Q: The target is a DUF1905 domain-containing protein from Bacteroidota: MYEFSAKVWQHTTPGGWYFVTLPQDMSKEIKLYFGKQEEGWGRMKVTALIDNYKWSSAIWFDSKSETYVLPVKAEVRKKFNIDANSEINIKLWV

The starting binder is a nanobody: QVQLQESGGGLVQAGGSLRLSCTYSGQISSNPFVGWFRQAPGKERETVATIEWFDGEAQYADAVKGRFTISRDNAKDTVYLEMNSLKPEDTAVYYCASFRISRSGLIDVNWGQGTQVTVSS

Folding the sequences together gives this model.
């Protein structure tokens, strides 16, 4: 189980997809221990939790930054009133 | 190793409809996003619609909202673009692409060959 806080960022085109970036040292650890579970190009299934709300998602590795990114889908954003630049605390299970 | 092939383009009258298809070959579980892009003569390629494979959430450019629908069929390794109420300004070569999104932009982009859509007045 991993826990981190991160600022939500928005990809601006098209329509704006929302993400958090996992800390780099945590990302490298996940890659080291769980990297064999990745499906092509670094995609890995996860369970995410904010507060009491769990959902299924995935993370993928950006080799340039050596970090994983996690999408913050619309249902989660609506439930917790999350927008760009919100800081959120997330628990992840790989 | 992902290869994408578009189909369904053609000539259609204004107000008409077309359905584009983008079929994958190779490894199916590659990039988490697939999208449709278009490029008209003398213009830069622009994003039309994108979809996230895992949960099917879609995003659209303002110019196509309410007229175009992106969808996926995981069983057929296919992404569709249903285009309704077509206008002459929708005339372009339409490309599908798979990609990842990073803070710096779209990365690991795999493009198809493109399919021409021509909308006559």
């Amino acid at each position: 189980m991993y826990e981190f806080s991160a600022k939500v960022w928005q990809h601006t085109t098209p329509g704006g997809w929302y993400f958090v970036t996992l800390p780099q040292d945590m990302s490298k650890e996940i890659k080291l221990y769980f990297g064999k579970q990745e499906e092509g190009w670094g995609r890995m299934k996860v369970t995410a939790l904010i507060d009491n709300y769990k959902w299924s998602s995935a993370i993928w590795f950006d080799s340039k930054s050596e970090t994983y990114v996690l999408p913050v889908k619309a249902e989660v954003r609506k439930k917790f009133n999350i927008d760009a630049n919100s800081e959120i605390n997330i628990k992840l299970w790989v | 190793q992902v290869q994408l092939q578009e189909s369904g383009g053609g000539l259609v009258q204004a107000g008409g409809s077309l359905r584009l298809s983008c079929t994958y070959s190779g490894q199916i579980s590659s990039n988490p996003f697939v999208g449709w892009f278009r490029q008209a003569p003398g213009k830069e390629r622009e994003t039309v619609a994108t979809i996230e494979w895992f949960d099917g959430e879609a995003q659209y450019a303002d110019a196509v909202k309410g007229r175009f629908t992106i969808s996926r069929d995981n069983a057929k390794d296919t992404v569709y673009l249903e285009m309704n109420s077509l206008k002459p300004e929708d005339t372009a070569v339409y490309y599908c692409a798979s990609f990842r999104i990073s803070r710096s932009g779209l990365i690991d982009v795999n493009w198809g060959q493109g399919t021409q859509v021509t909308v006559s007045s």

Where do they meet?

A: Around the target's aromatic W9, H11, W17, F19 and W60, on strands, and W41, in a loop. All structures and outcomes here are computed, not measured. Numbering is sequential along each chain, with no antibody scheme. Substituted residues are always the binder's, and their contact partners the target's.

Q: P32 rests on target W60, F33 on W17, F19 and W60, and I107 grazes D62. Do P32I, F33I and I107V reduce binding?

A: Yes, predicted binding drops sharply, and no reliable complex emerges. Losing the phenylalanine ring among three aromatics is a plausible cause. The starting design remains the running best.

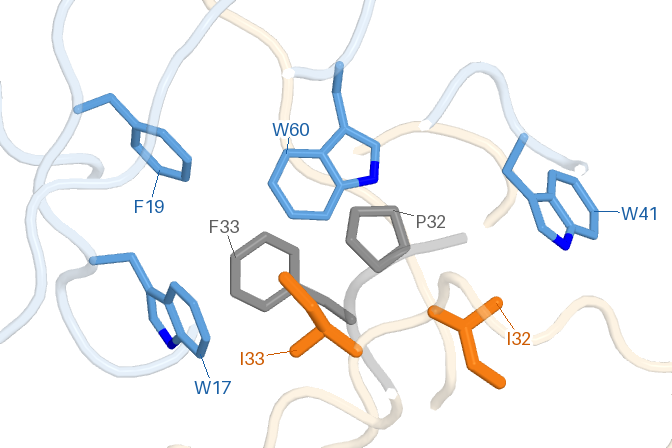
F33I and P32I, with old side chains gray and new ones orange, beside target W17, F19, W41 and W60 in blue. The close-ups each come from a single predicted structure, whose polar contacts are dashed; the description keeps to bonds found in a majority of the models.

Q: F54 touches target R43, I101 nestles among W9, H11, W17 and F19, and G105 skims H11. Do F54L, I101V and G105P help or hurt?

A: They hurt in the prediction, leaving the binder's placement uncertain. Smaller side chains may fill the site less well, or proline may distort CDR3.

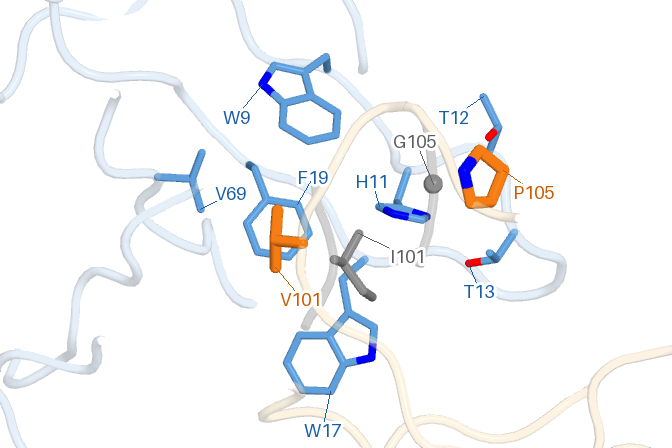
I101V and G105P near target W9, H11, W17 and F19.

Q: I28 has no steady partner, E52 lies against target W17, and D55 just reaches K73. With I28S, E52L and D55Y, is affinity gained or lost?

A: Predicted affinity rises, and all three carry forward. In CDR2, L52 contacts W17 and P71. Y55 lies against target W55, S57, P71 and K73, hydrogen bonding to W55, S57 and the P71 backbone. S28 stays clear. This partly nonpolar patch probably suits leucine and tyrosine better than acids, which are costly to bury.

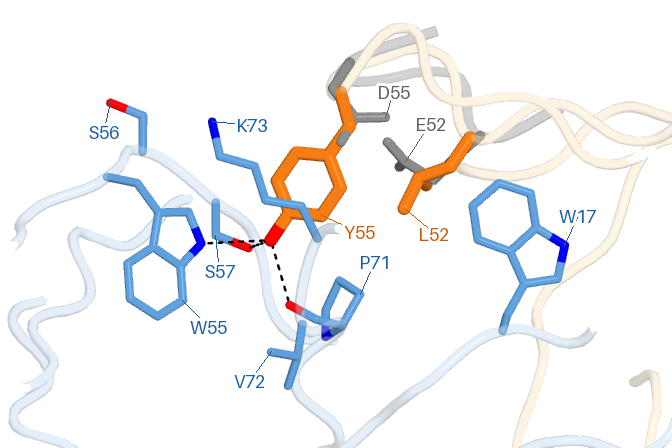
D55Y and E52L near target W17, W55, S57, P71 and K73.

Q: Besides that Y55 network, R100 hydrogen bonds to the target backbone at W41 and F61, and G105 skims H11. Is binding better after Y55F, R100S and G105D, or not?

A: It is predicted to be worse. F55 loses the tyrosine's hydrogen bonds, and S100 only brushes W60. These losses apparently outweigh D105's new salt bridge to K64 and backbone hydrogen bond to H11.

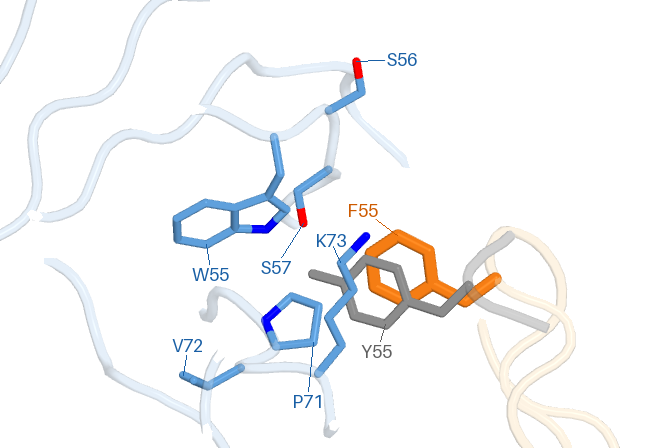
Y55F near target W55, S57, P71 and K73.

Q: I51 hardly reaches target W17, nor G105 H11. Do I51D and G105T weaken or strengthen the grip?

A: They greatly weaken the modelled grip, with no dependable pose. Such faint contacts don't explain it, though aspartate may put a charge into the nanobody's core.

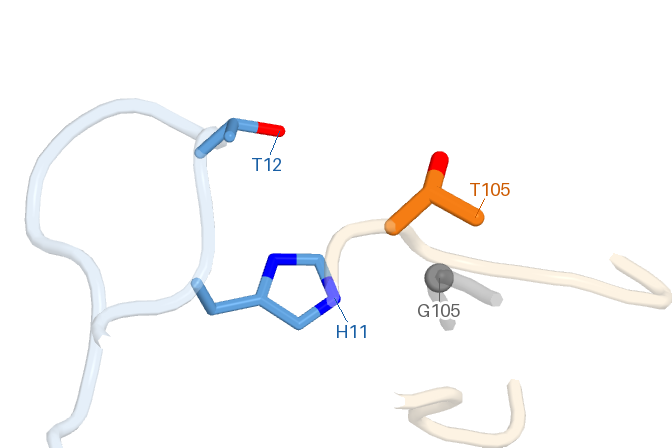
G105T near target H11 and T12.

Q: L52 contacts target W17 and P71, while F54 now covers S57, A58 and W60. Tell me plainly whether L52I and F54L help or harm.

A: They harm predicted binding. I52 keeps both partners, but L54 misses W60, and binder Y55 lets go of target W55. Side-chain shape seems to matter here as well as hydrophobicity.

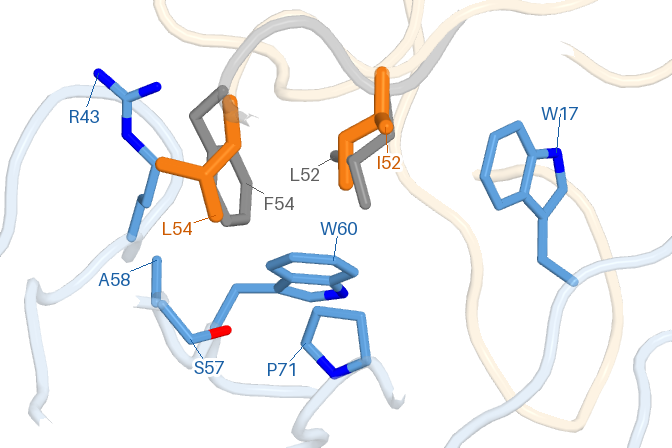
F54L and L52I near target W17, S57, A58, W60 and P71.

Q: N31 hydrogen bonds to target W41, and S102 to D62. Do N31S and S102R reduce binding?

A: Yes, computed binding falls. S31 scarcely reaches W41. R102 forms a salt bridge with D62 but sits near the positive K64, which may offset the attraction. Binder Y55 and I101 also lose hydrogen bonds.

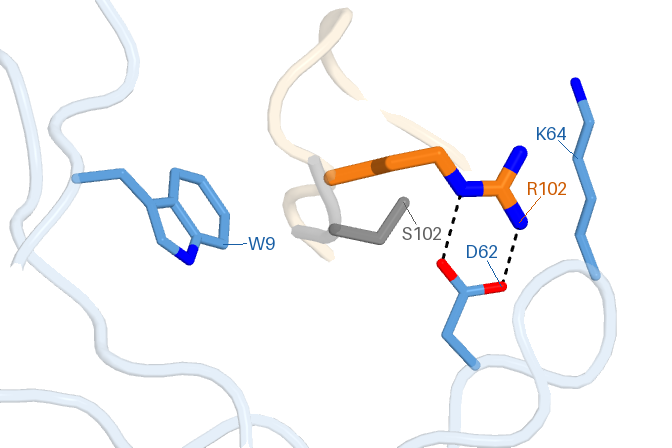
S102R near target W9, D62 and K64.

Q: S30 brushes target W41, and the binder's A58 brushes W17. Do S30R and A58S help or hurt?

A: They help in the prediction, and both join the running best. R30 lies against E39, while S58 still only grazes W17. A longer, positive side chain beside that acidic loop may be the advantage.

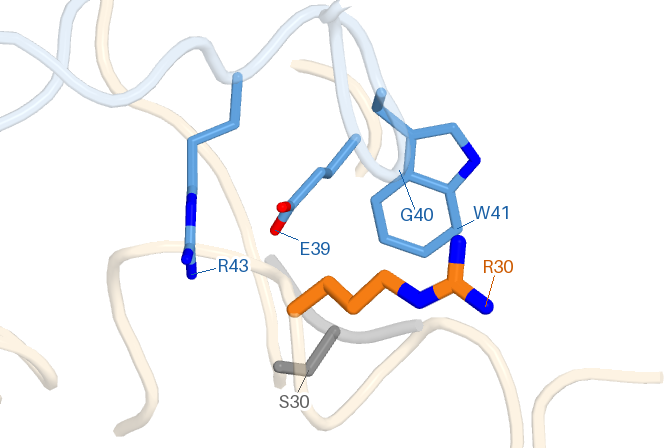
S30R near target E39, G40, W41 and R43.

Q: E57 contacts target W17, K73 and A74, hydrogen bonding to the A74 backbone, and S102 touches D62. Does the variant with E57Y and S102I gain or lose affinity?

A: It loses a great deal of predicted affinity. Y57 bonds to the S56 backbone instead, and binder F54 leaves S57, A58 and W60. I102 keeps D62 and adds a backbone hydrogen bond to H11, but the CDR2 rearrangement probably costs more.

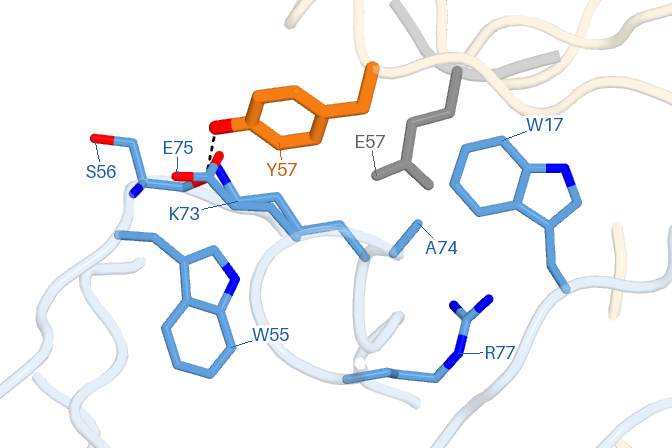
E57Y near target W17, S56, K73 and A74.

Q: S28 has no steady partner, while I101 fits against target H11, W17 and F19, its backbone hydrogen bonding to W60. Is binding better after S28F and I101Y?

A: No, it is predicted to be far worse, with no trustworthy pose. Tyrosine may be too bulky for the space isoleucine fills.

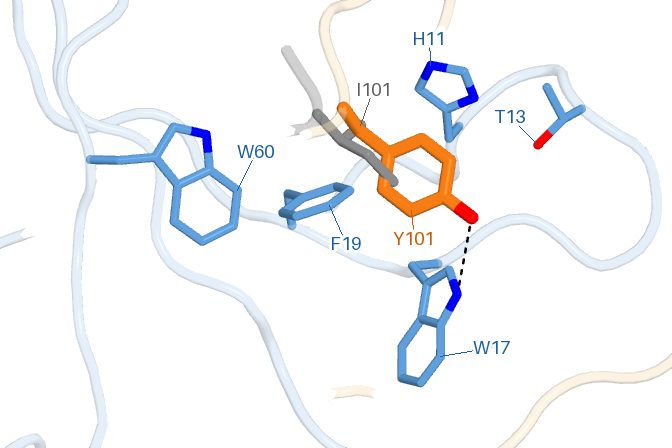
I101Y near target H11, W17, F19 and W60.

Q: R30 touches target E39, R103 rests on W9, and D108 skims W41. Do R30Q, R103D and D108M weaken or strengthen the grip?

A: They weaken it in the model. Q30 and D103 keep those partners, and M108 has no steady contact. D103 sits near the target's D62, so repulsion between the acids may contribute.

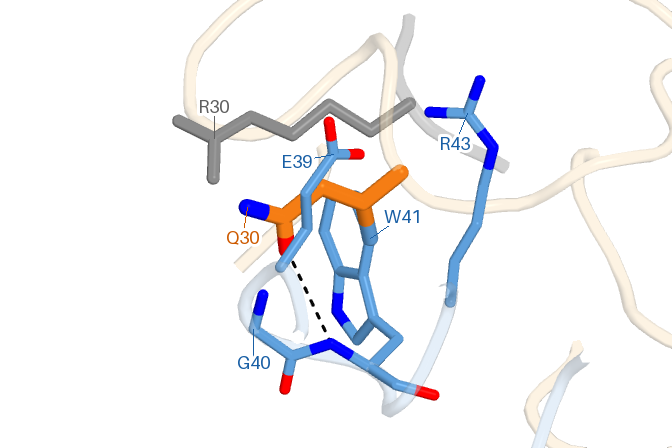
R30Q near target E39, G40, W41 and R43.

Q: P32 sits on target W60, I51 grazes W17, and N110 has no regular contact. Do P32D, I51L and N110D help or harm?

A: They harm predicted binding, although D32 gains a salt bridge to R43 and a hydrogen bond to W60. L51 and D110 add nothing, and binder T47 loses P14. The contacts don't clearly explain the decline.

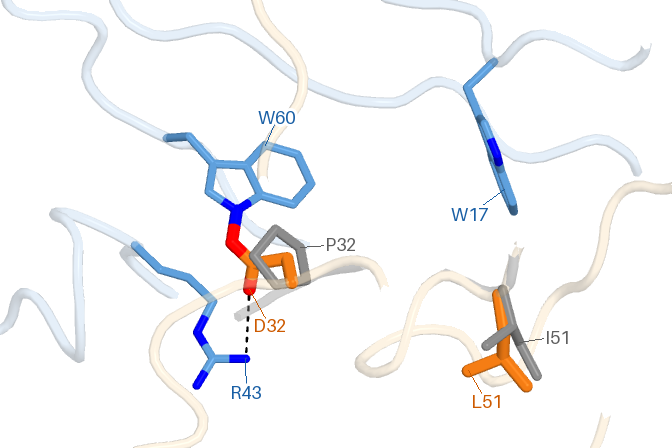
P32D and I51L near target W17, R43 and W60.

Q: F33 spans target W17, F19 and W60, and Y55 bonds to W55, S57 and P71. Do F33V and Y55R reduce binding?

A: Yes, by the prediction. V33 reaches only W60, and R55 keeps just an S57 hydrogen bond and contact with K73. Losing the packing of either ring could be responsible.

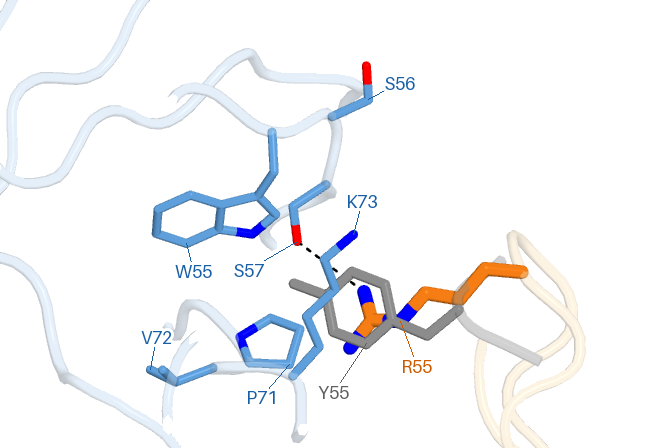
Y55R near target W55, S57, P71 and K73.

Q: S28 stays clear, F54 covers target S57, A58, W60 and P71, and E57 meets W17, K73 and A74. Do S28H, F54L and E57I help or hurt?

A: They hurt predicted binding badly, and the complex becomes uncertain. The CDR2 substitutions are the likelier cause, since they remove a well-packed ring and a hydrogen-bonding side chain.

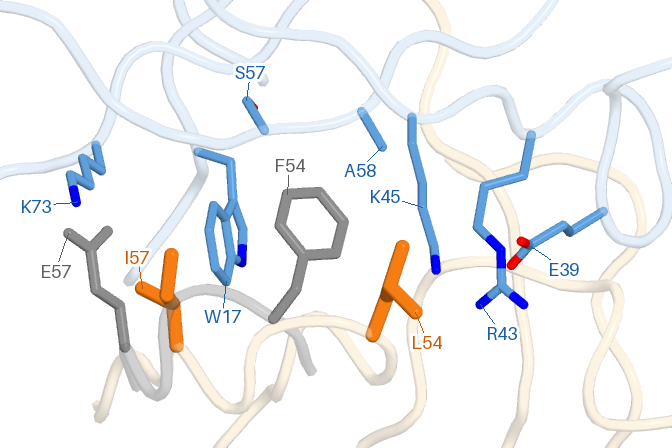
F54L and E57I near target W17, S57, A58 and K73.

Q: N31 leans on target W41, and Y55 holds its network around W55, S57 and P71. Is affinity gained or lost with N31H and Y55D?

A: Computed affinity is lost. H31 keeps W41, but D55 merely brushes K73, and binder F54 loses W60 and P71. Aspartate is probably too short to stand in for tyrosine.

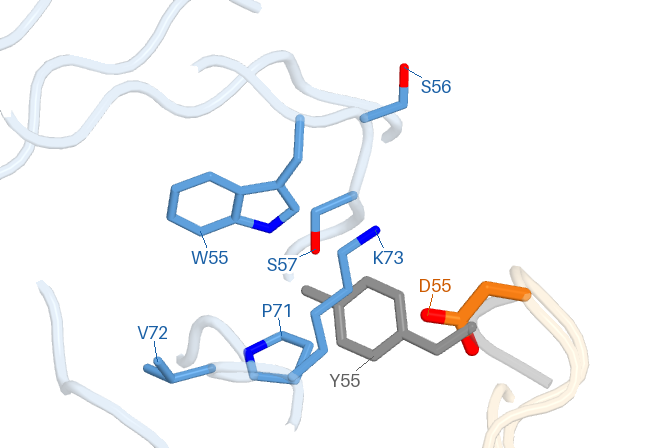
Y55D near target W55, S57, P71 and K73.

Q: With F33 among target W17, F19 and W60, and Y55 bonded as before, is binding better after F33L and Y55F, or not?

A: It is worse in the model. L33 touches only W17. F55 retains S57, P71 and K73 but loses target W55 and the hydrogen bonds, suggesting that the hydroxyl matters alongside the ring.

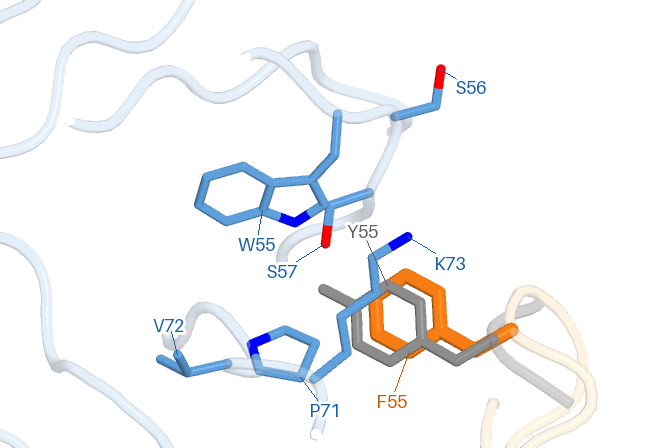
Y55F near target W55, S57, P71 and K73.

Q: N31 lies against target W41, and R103 against W9. Do N31Q and R103E weaken or strengthen the grip?

A: They strengthen the predicted grip, and both are kept. Q31 stays on W41, and E103 stays on W9 while hydrogen bonding to T21. Binder S104 gains a hydrogen bond to D62, and L106 contacts H11. Glutamate's length may let it reach T21, whereas the shorter aspartate sits near D62.

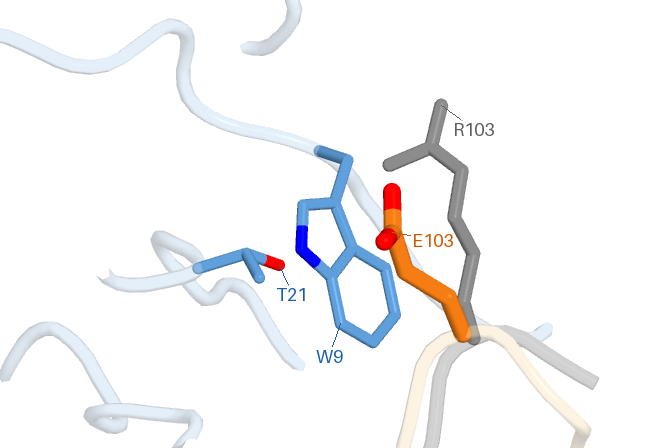
R103E near target W9 and T21.

Q: Which design is best overall?

A: That last one, carrying I28S, S30R, N31Q, E52L, D55Y, A58S and R103E: QVQLQESGGGLVQAGGSLRLSCTYSGQSSRQPFVGWFRQAPGKERETVATILWFYGESQYADAVKGRFTISRDNAKDTVYLEMNSLKPEDTAVYYCASFRISESGLIDVNWGQGTQVTVSS

It is predicted to bind far better than the start, with a confidently modelled interface in which R30 now rests on target W41.

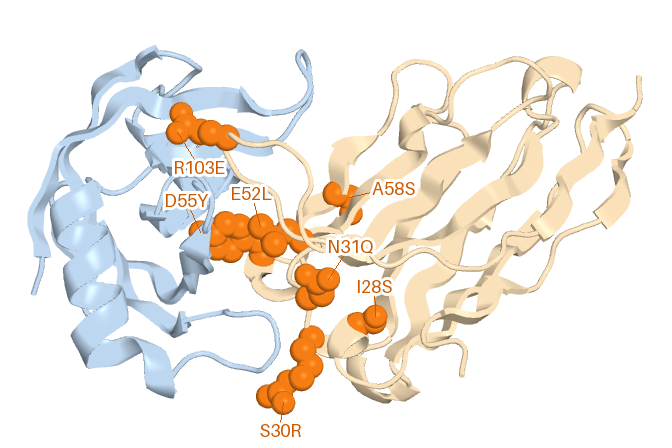
The final complex, with the target pale blue, the binder pale orange and side chains that differ from the start as orange spheres.

Q: What does this target want from a binder?

A: Every round combines substitutions, so individual preferences are inferences. The predictions favor closely fitted nonpolar side chains at the centre: binder F33 and I101 against target W17 and F19, L52 against W17 and P71, and P32 and F54 against W60. At binder position 55 they favor tyrosine, which both packs and hydrogen bonds.

Around that centre, they favor polar side chains with suitable reach: binder E57 and R100 bonding to the target backbone, R30 and Q31 on W41, small serines at 102 and 104 beside D62, and E103 reaching T21. They disfavor removing the rings at binder positions 33, 54 and 55, resizing I101, putting tyrosine or isoleucine at 57 or a charge at 51, and bringing like charges near target D62 or K64.